Engineer: The target is mitochondrial Cx9C motif-containing protein 4, from leotiomyceta.

Target sequence: MVSRANTSAWNAADSPQGVKDDLKTDPPCHSRACAIQDCLQKSNYSEDKCRSQVDALYECCNEFYKQNGDSASTVSCPKVSLLRLKMKQRAQGL

Starting minibinder: SEEERKRILREAYEEVRREIDELLRRGKLTRESAEEVVRRYMRKYRRYLKPEDKEDFNVIRAIALLMVDQ

Predicted starting complex, target first:
């Protein structure tokens, strides 16, 4: 279960919106990682059908490292060097 | 207790992630090796798992797949 119900779908006061709320979960960015797994399961693990979910995770991970430093970690995010490579590749079309 | 169970599982998630990072560092992270690490830890901690905890291991596997170069 994507962490208890109060954070899985919505909070009426905090509809799915900015990355700030997703940085406060334990682990940080967990809801966006869950969204990727949910998309993969529904698409028979077709990663190219889940590009928007992956991009959303990378946005959260980028802000995570910006706020916490490159030495920080969360299980939801690639290490910073790989994150930056992947984001550069996706901005170029892959 | 439920708090202790969750603490134990959080440590397990960190261990899984450390092994995945090591495989990546060594150039040995593949879909298959990531799945094997996750499966091994799910077996090791099976007495602590509820159905929702199994999904968190699946999430870690999904993140590992993003880290695979191919």
């Amino acid at each position: 279960m994507v962490s208890r119900a109060n954070t899985s779908a919505w909070n009426a006061a905090d509809s799915p919106q900015g990355v700030k709320d997703d940085l406060k979960t334990d682990p940080p960015c967990h809801s966006r990682a869950c969204a990727i797994q949910d998309c993969l399961q529904k698409s028979n693990y077709s990663e190219d059908k889940c590009r928007s979910q992956v991009d959303a995770l990378y946005e959260c991970c980028n802000e995570f490292y910006k706020q916490n430093g490159d030495s920080a970690s969360t299980v939801s995010c690639p290490k910073v060097s790989l994150l930056r490579l992947k984001m550069k590749q996706r901005a170029q079309g892959l | 207790s439920e708090e202790e169970r969750k603490r134990i599982l959080r440590e397990a998630y960190e261990e899984v992630r450390r092994e995945i990072d090591e495989l990546l560092r060594r150039g040995k992270l593949t879909r298959e090796s990531a799945e094997e690490v996750v499966r091994r830890y799910m077996r090791k901690y099976r007495r602590y798992l509820k159905p929702e905890d199994k999904e968190d291991f699946n999430v870690i596997r999904a993140i590992a797949l993003l880290m695979v170069d191919q």

Analyst: All structures and binding changes here are computed, not measured.

Engineer: Would R10K with D56I set this binder back?

Analyst: No, predicted binding stands about still. Binder position 10 loses a faint contact with target D26, while position 56 trades a hydrogen bond to target H30 for packing on target P27. The pose shifts, with gains and losses that may cancel. The starting design remains the template, the best so far.

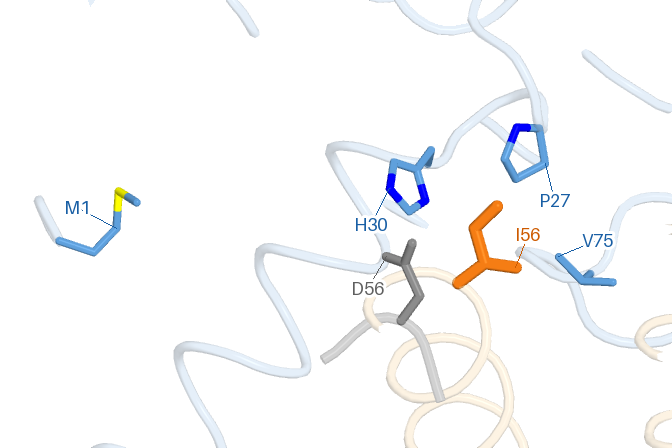
D56I near target P27, H30 and V75, with the old side chain gray, the new one orange and target residues blue. Throughout, dashed lines are the polar contacts of just the one model drawn; a bond that most other predictions lack is treated as absent in the text.

Engineer: Is the V68Y, D69E variant a stronger binder than the template?

Analyst: No, it is predicted to be far weaker. In the template, these loop residues offer only a glancing contact, from D69 to target K86. The variant cannot be placed reliably, so contacts don't explain the loss.

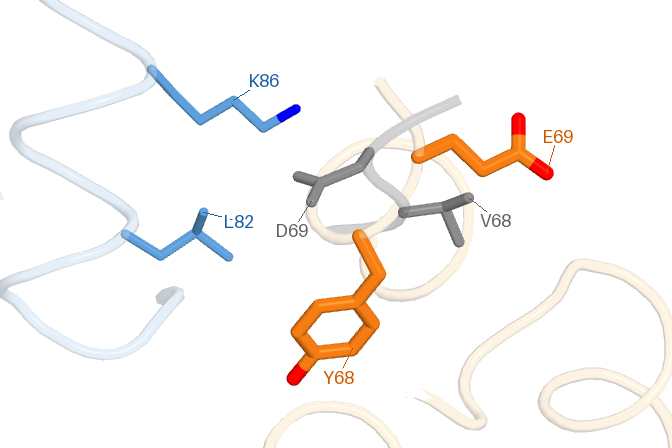
V68Y and D69E laid onto the earlier pose, near target L82 and K86.

Engineer: What consequence do E55R and N58L have?

Analyst: Modelled binding becomes stronger, and both enter the template. Binder E55 only grazes target Q37 and Q41, whereas R55 rests on target C34 and forms a salt bridge with target D38. Position 58 keeps its contact with target Q37. Charge pairing plausibly helps, though neither replacement is tested alone.

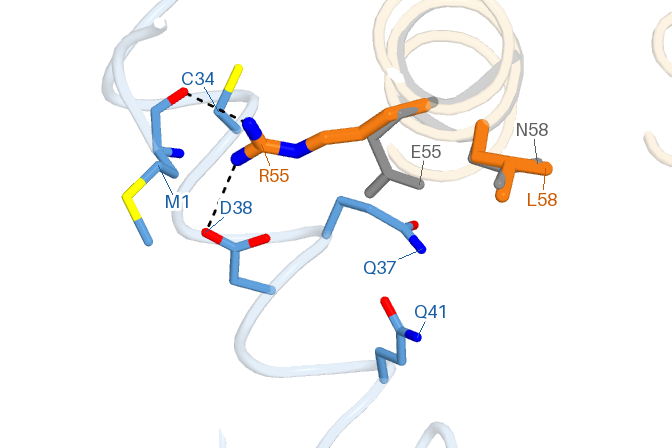
E55R and N58L near target C34, Q37, D38 and Q41.

Engineer: I only have budget for improvements. Does R10M with I63L qualify?

Analyst: It doesn't; predicted binding goes down. Binder R10 hydrogen-bonds to the backbone of target A9 and lies against target W10. Methionine cannot donate that bond and meets target D26 and P27 instead. Position 63 still touches target A33 and S76. The lost bond or leucine's different branching could be responsible.

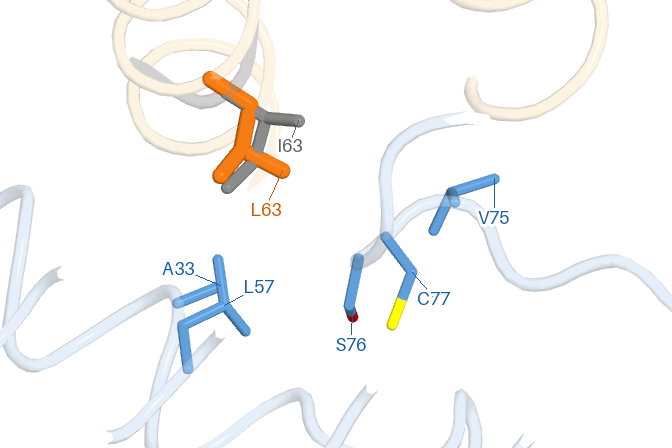
I63L near target A33, L57 and S76.

Engineer: What happens to affinity with R17K and D56V?

Analyst: Predicted affinity rises, and both carry forward. In binder helix 1, K17 keeps hydrogen bonds to the target backbone at T74 and C77, losing the one at V75. Position 56 exchanges target W10 and H30 for target V75. As the pose shifts, binder Y13 and I60 also reach that valine, suggesting a useful hydrophobic cluster.

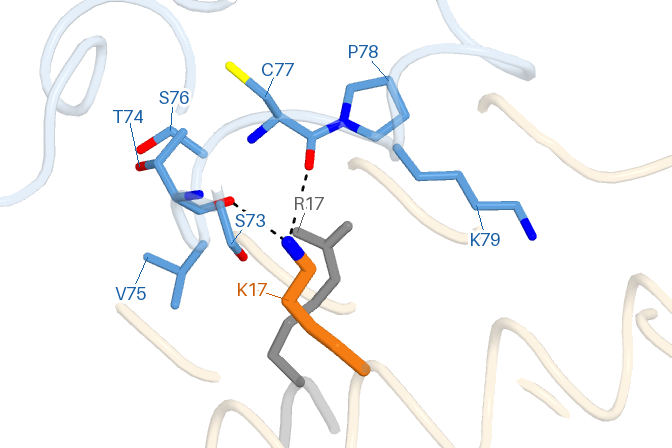
R17K near target T74, V75 and C77.

Engineer: Is binding enhanced by R25E with M67E?

Analyst: No, it is predicted to diminish. Binder E25 gains a salt bridge with target K79, but position 67 loses target Y58 and K86, keeping only P78 and L82. Binder Y13, K17 and L24 also lose contacts, and these losses may outweigh the bridge.

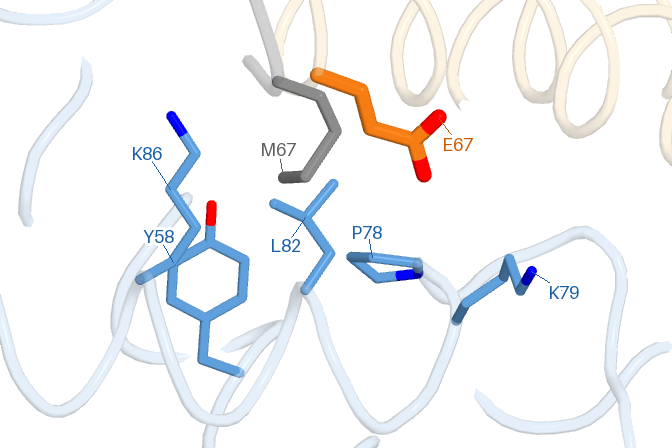
M67E near target Y58, P78, L82 and K86.

Engineer: Would L24R, K54R, V59S and M67E together be a step backward?

Analyst: No, a predicted step forward, and all four join the template. Binder position 24 stays on target L82, position 59 stays on target A33 and C34, and position 54 still has no stable contact. E67 retains only target L82. Elsewhere, binder D21, V56 and I63 pick up target K79, H30 and A33, respectively, while other contacts lapse. No single replacement can take credit, and M67E also appears in the previous, losing step.

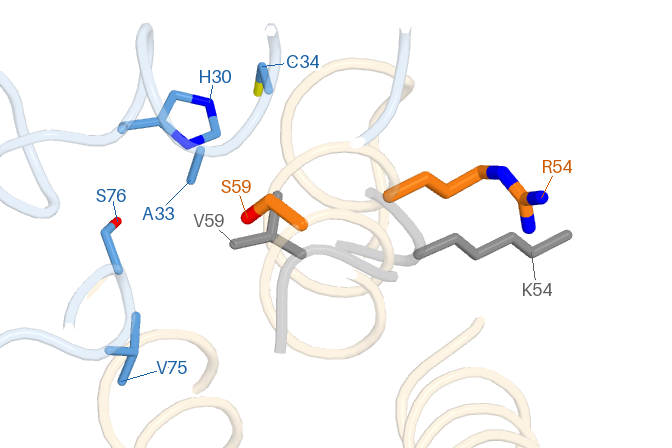
V59S and K54R, with target H30, A33 and C34.

Engineer: Does the R31M, L58A, I63V, L66V variant bind more strongly than the template?

Analyst: No, computed binding is far weaker. Position 31, in binder helix 2, loses target Y45, and position 66 loses target I36. Positions 58 and 63 keep their partners, but shrinking three side chains along helix 3 probably loosens the fit.

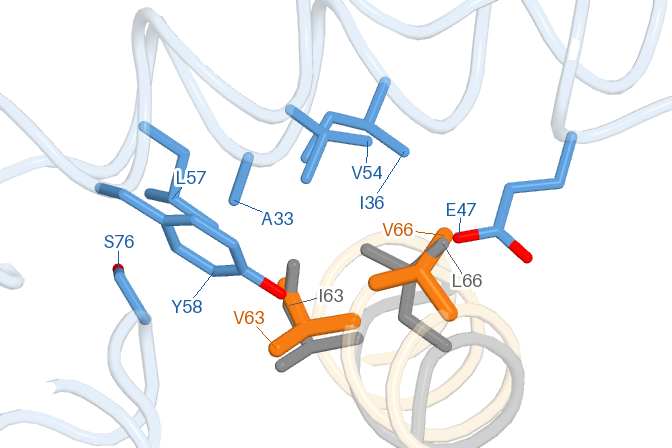
L66V and I63V near target A33, I36, V54 and L57.

Engineer: What do R24V, R31L, L66E and E67D do to binding?

Analyst: It is predicted to become far weaker, with no dependable pose. The template's L66 lies against target I36, E47 and V54, so glutamate there would put a negative charge beside two hydrophobic residues and an acid. The other replacements may disturb contacts with target Y45 and L82.

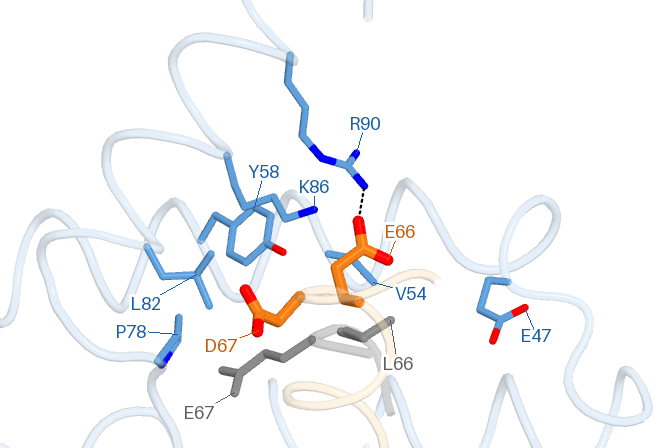
L66E and E67D, with target E47, V54 and L82.

Engineer: Does V37T with I63V earn a place in my budget?

Analyst: It doesn't; expected binding is flat. Binder position 37 makes no lasting contact either way. Position 63 swaps target A33 and L57 for P78, so a smaller hydrophobic residue seems tolerable there.

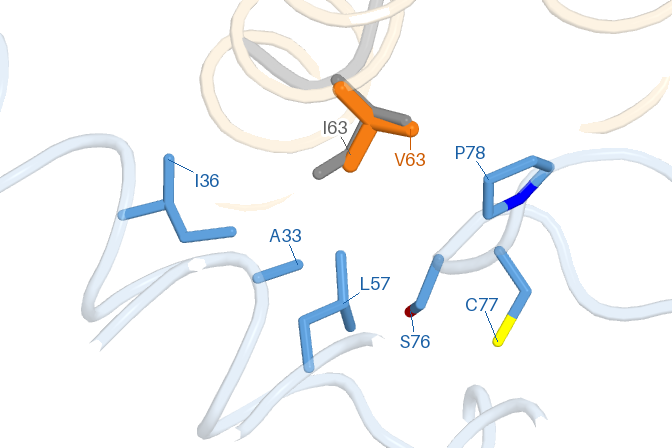
I63V near target A33, L57 and P78.

Engineer: How does affinity respond to E14T and R24Y?

Analyst: Predicted affinity falls sharply. Binder position 14 still brushes target V75, and position 24 still rests on target L82. Both replacements remove a charge, but the contacts don't explain the drop.

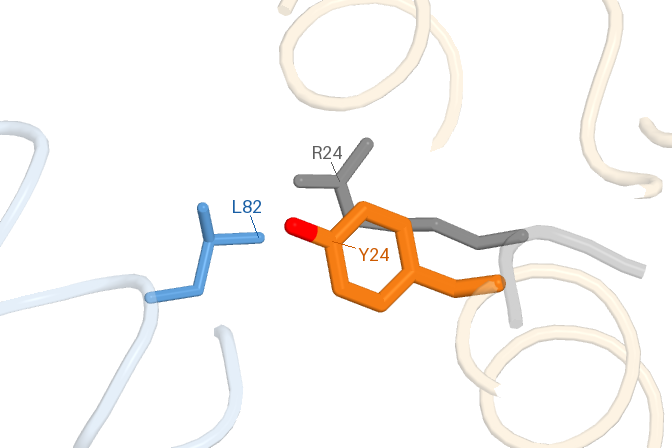
R24Y near target L82.

Engineer: Do V16L and R24H enhance binding?

Analyst: No, modelled binding is diminished. Binder position 16 remains off the interface, while H24 scarcely reaches target L82. Arginine's long, flexible chain may suit that contact better.

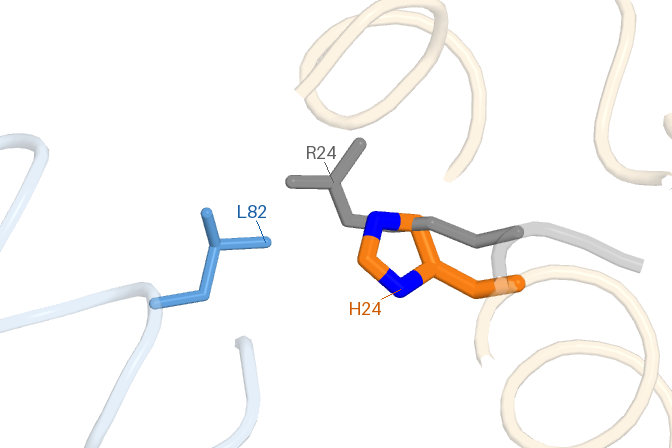
R24H near target L82.

Engineer: Would E15A with L66T be a setback?

Analyst: No, the prediction is about level, so the template stays. Binder position 15 has no steady partner, and T66 only skims target I36, E47 and V54. New contacts from binder A62 to target I36 and binder I63 to target S76 may compensate.

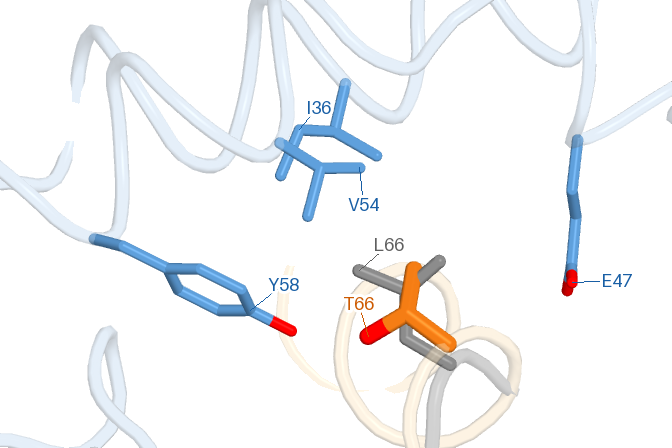
L66T near target I36, E47, V54 and Y58.

Engineer: Is the I60M, L66A variant stronger than the template?

Analyst: No, it is expected to be much weaker. Binder M60 keeps target V75, but A66 loses target I36 and hardly reaches E47 and V54. Binder D69 comes near the like-charged target E47, and binder D21 and E67 lose their contacts. Since threonine is tolerated at 66, thinner packing there may not be the whole cause.

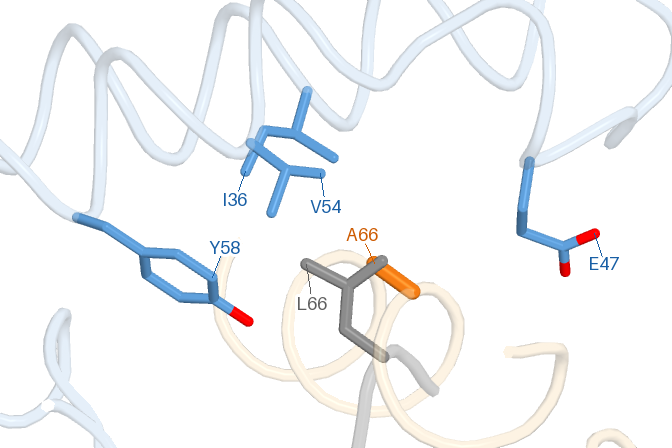
L66A near target I36, E47, V54 and Y58.

Engineer: What is the consequence of L58S with I63W?

Analyst: Predicted binding becomes far weaker, and the pose is uncertain. Tryptophan may be too bulky where binder I63 meets target A33 and L57, and serine offers target Q37 less surface than leucine does.

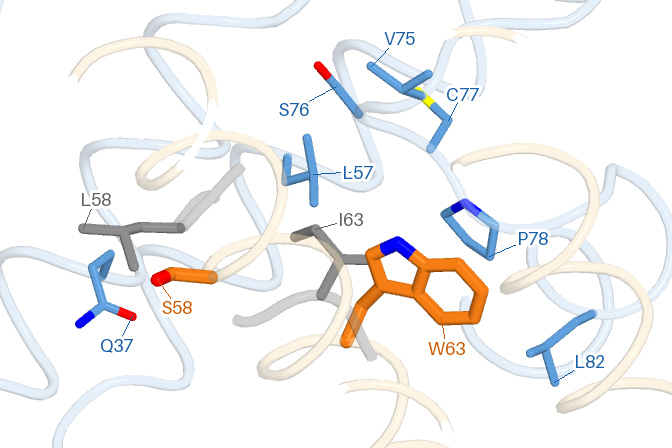
I63W and L58S, with target Q37, L57 and P78.

Engineer: Do K17Y, R31S, I60Y and L66H together qualify for my budget?

Analyst: They don't; computed binding drops steeply, leaving no trustworthy pose. In the template, K17 and I60 meet target V75, R31 meets target Y45, and L66 meets target I36, E47 and V54. The new rings may fit poorly, but the four effects cannot be separated.

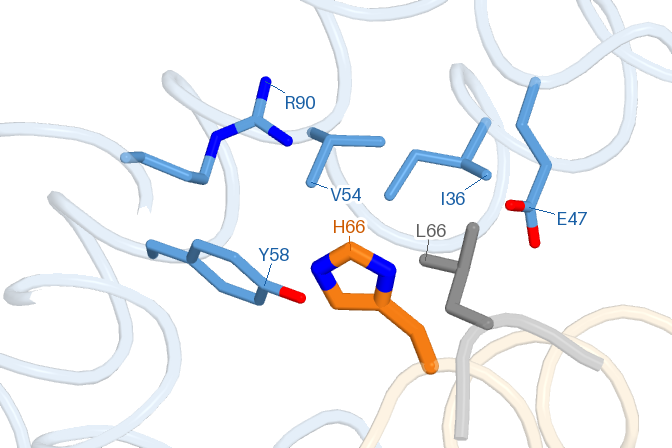
L66H laid onto the earlier pose, near target I36, E47 and V54.

Engineer: What happens to affinity with K17R and R31I?

Analyst: Predicted affinity falls. Binder R17 still touches target V75 but lacks lysine's hydrogen bonds to the target backbone at V75 and C77, while I31 loses target Y45. Either loss could matter. Arginine makes those bonds in the starting design, so its fit seems to depend on its surroundings.

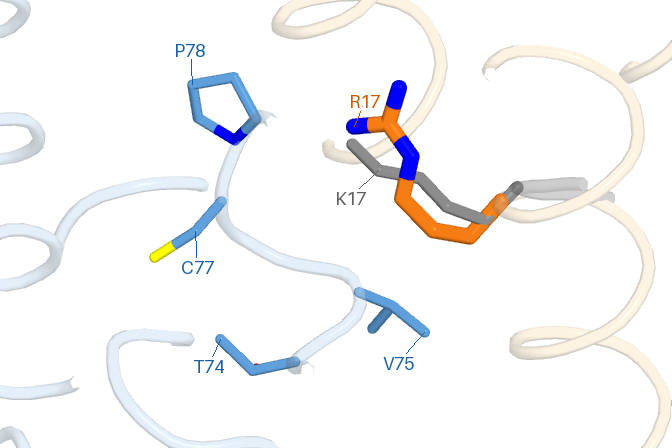
K17R near target T74, V75, C77 and P78.

Engineer: Which design is best overall?

Analyst: The template from step seven, carrying R17K, L24R, K54R, E55R, D56V, N58L, V59S and M67E. It is predicted to bind far better than the start, with a confidently modelled interface.

Final sequence: SEEERKRILREAYEEVKREIDELRRRGKLTRESAEEVVRRYMRKYRRYLKPEDRRVFLSIRAIALLEVDQ

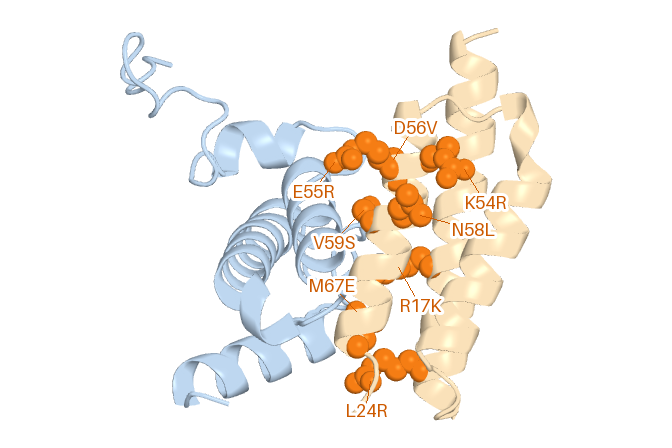
The final complex, with the target pale blue, the binder pale orange and changed side chains as orange spheres.

Engineer: What does this target want from a binder?

Analyst: The predictions favor a largely hydrophobic face on binder helix 3: V56 on target P27 and H30, L58 and A62 on target Q37, I60 on target V75, I63 on target A33 and L57, and L66 on target I36 and V54.

Around that face they favor long, positively charged side chains: K17 bonding to the target's loop backbone, R55 pairing with target D38, R24 on target L82 and R31 on target Y45. These roles are inferred, because every step combines replacements.

Valine at binder position 63 or threonine at 66 appears tolerable. The predictions argue against variants that shrink several helix 3 residues at once, place rings at 24 or 63, or put an acid at 66, beside target E47.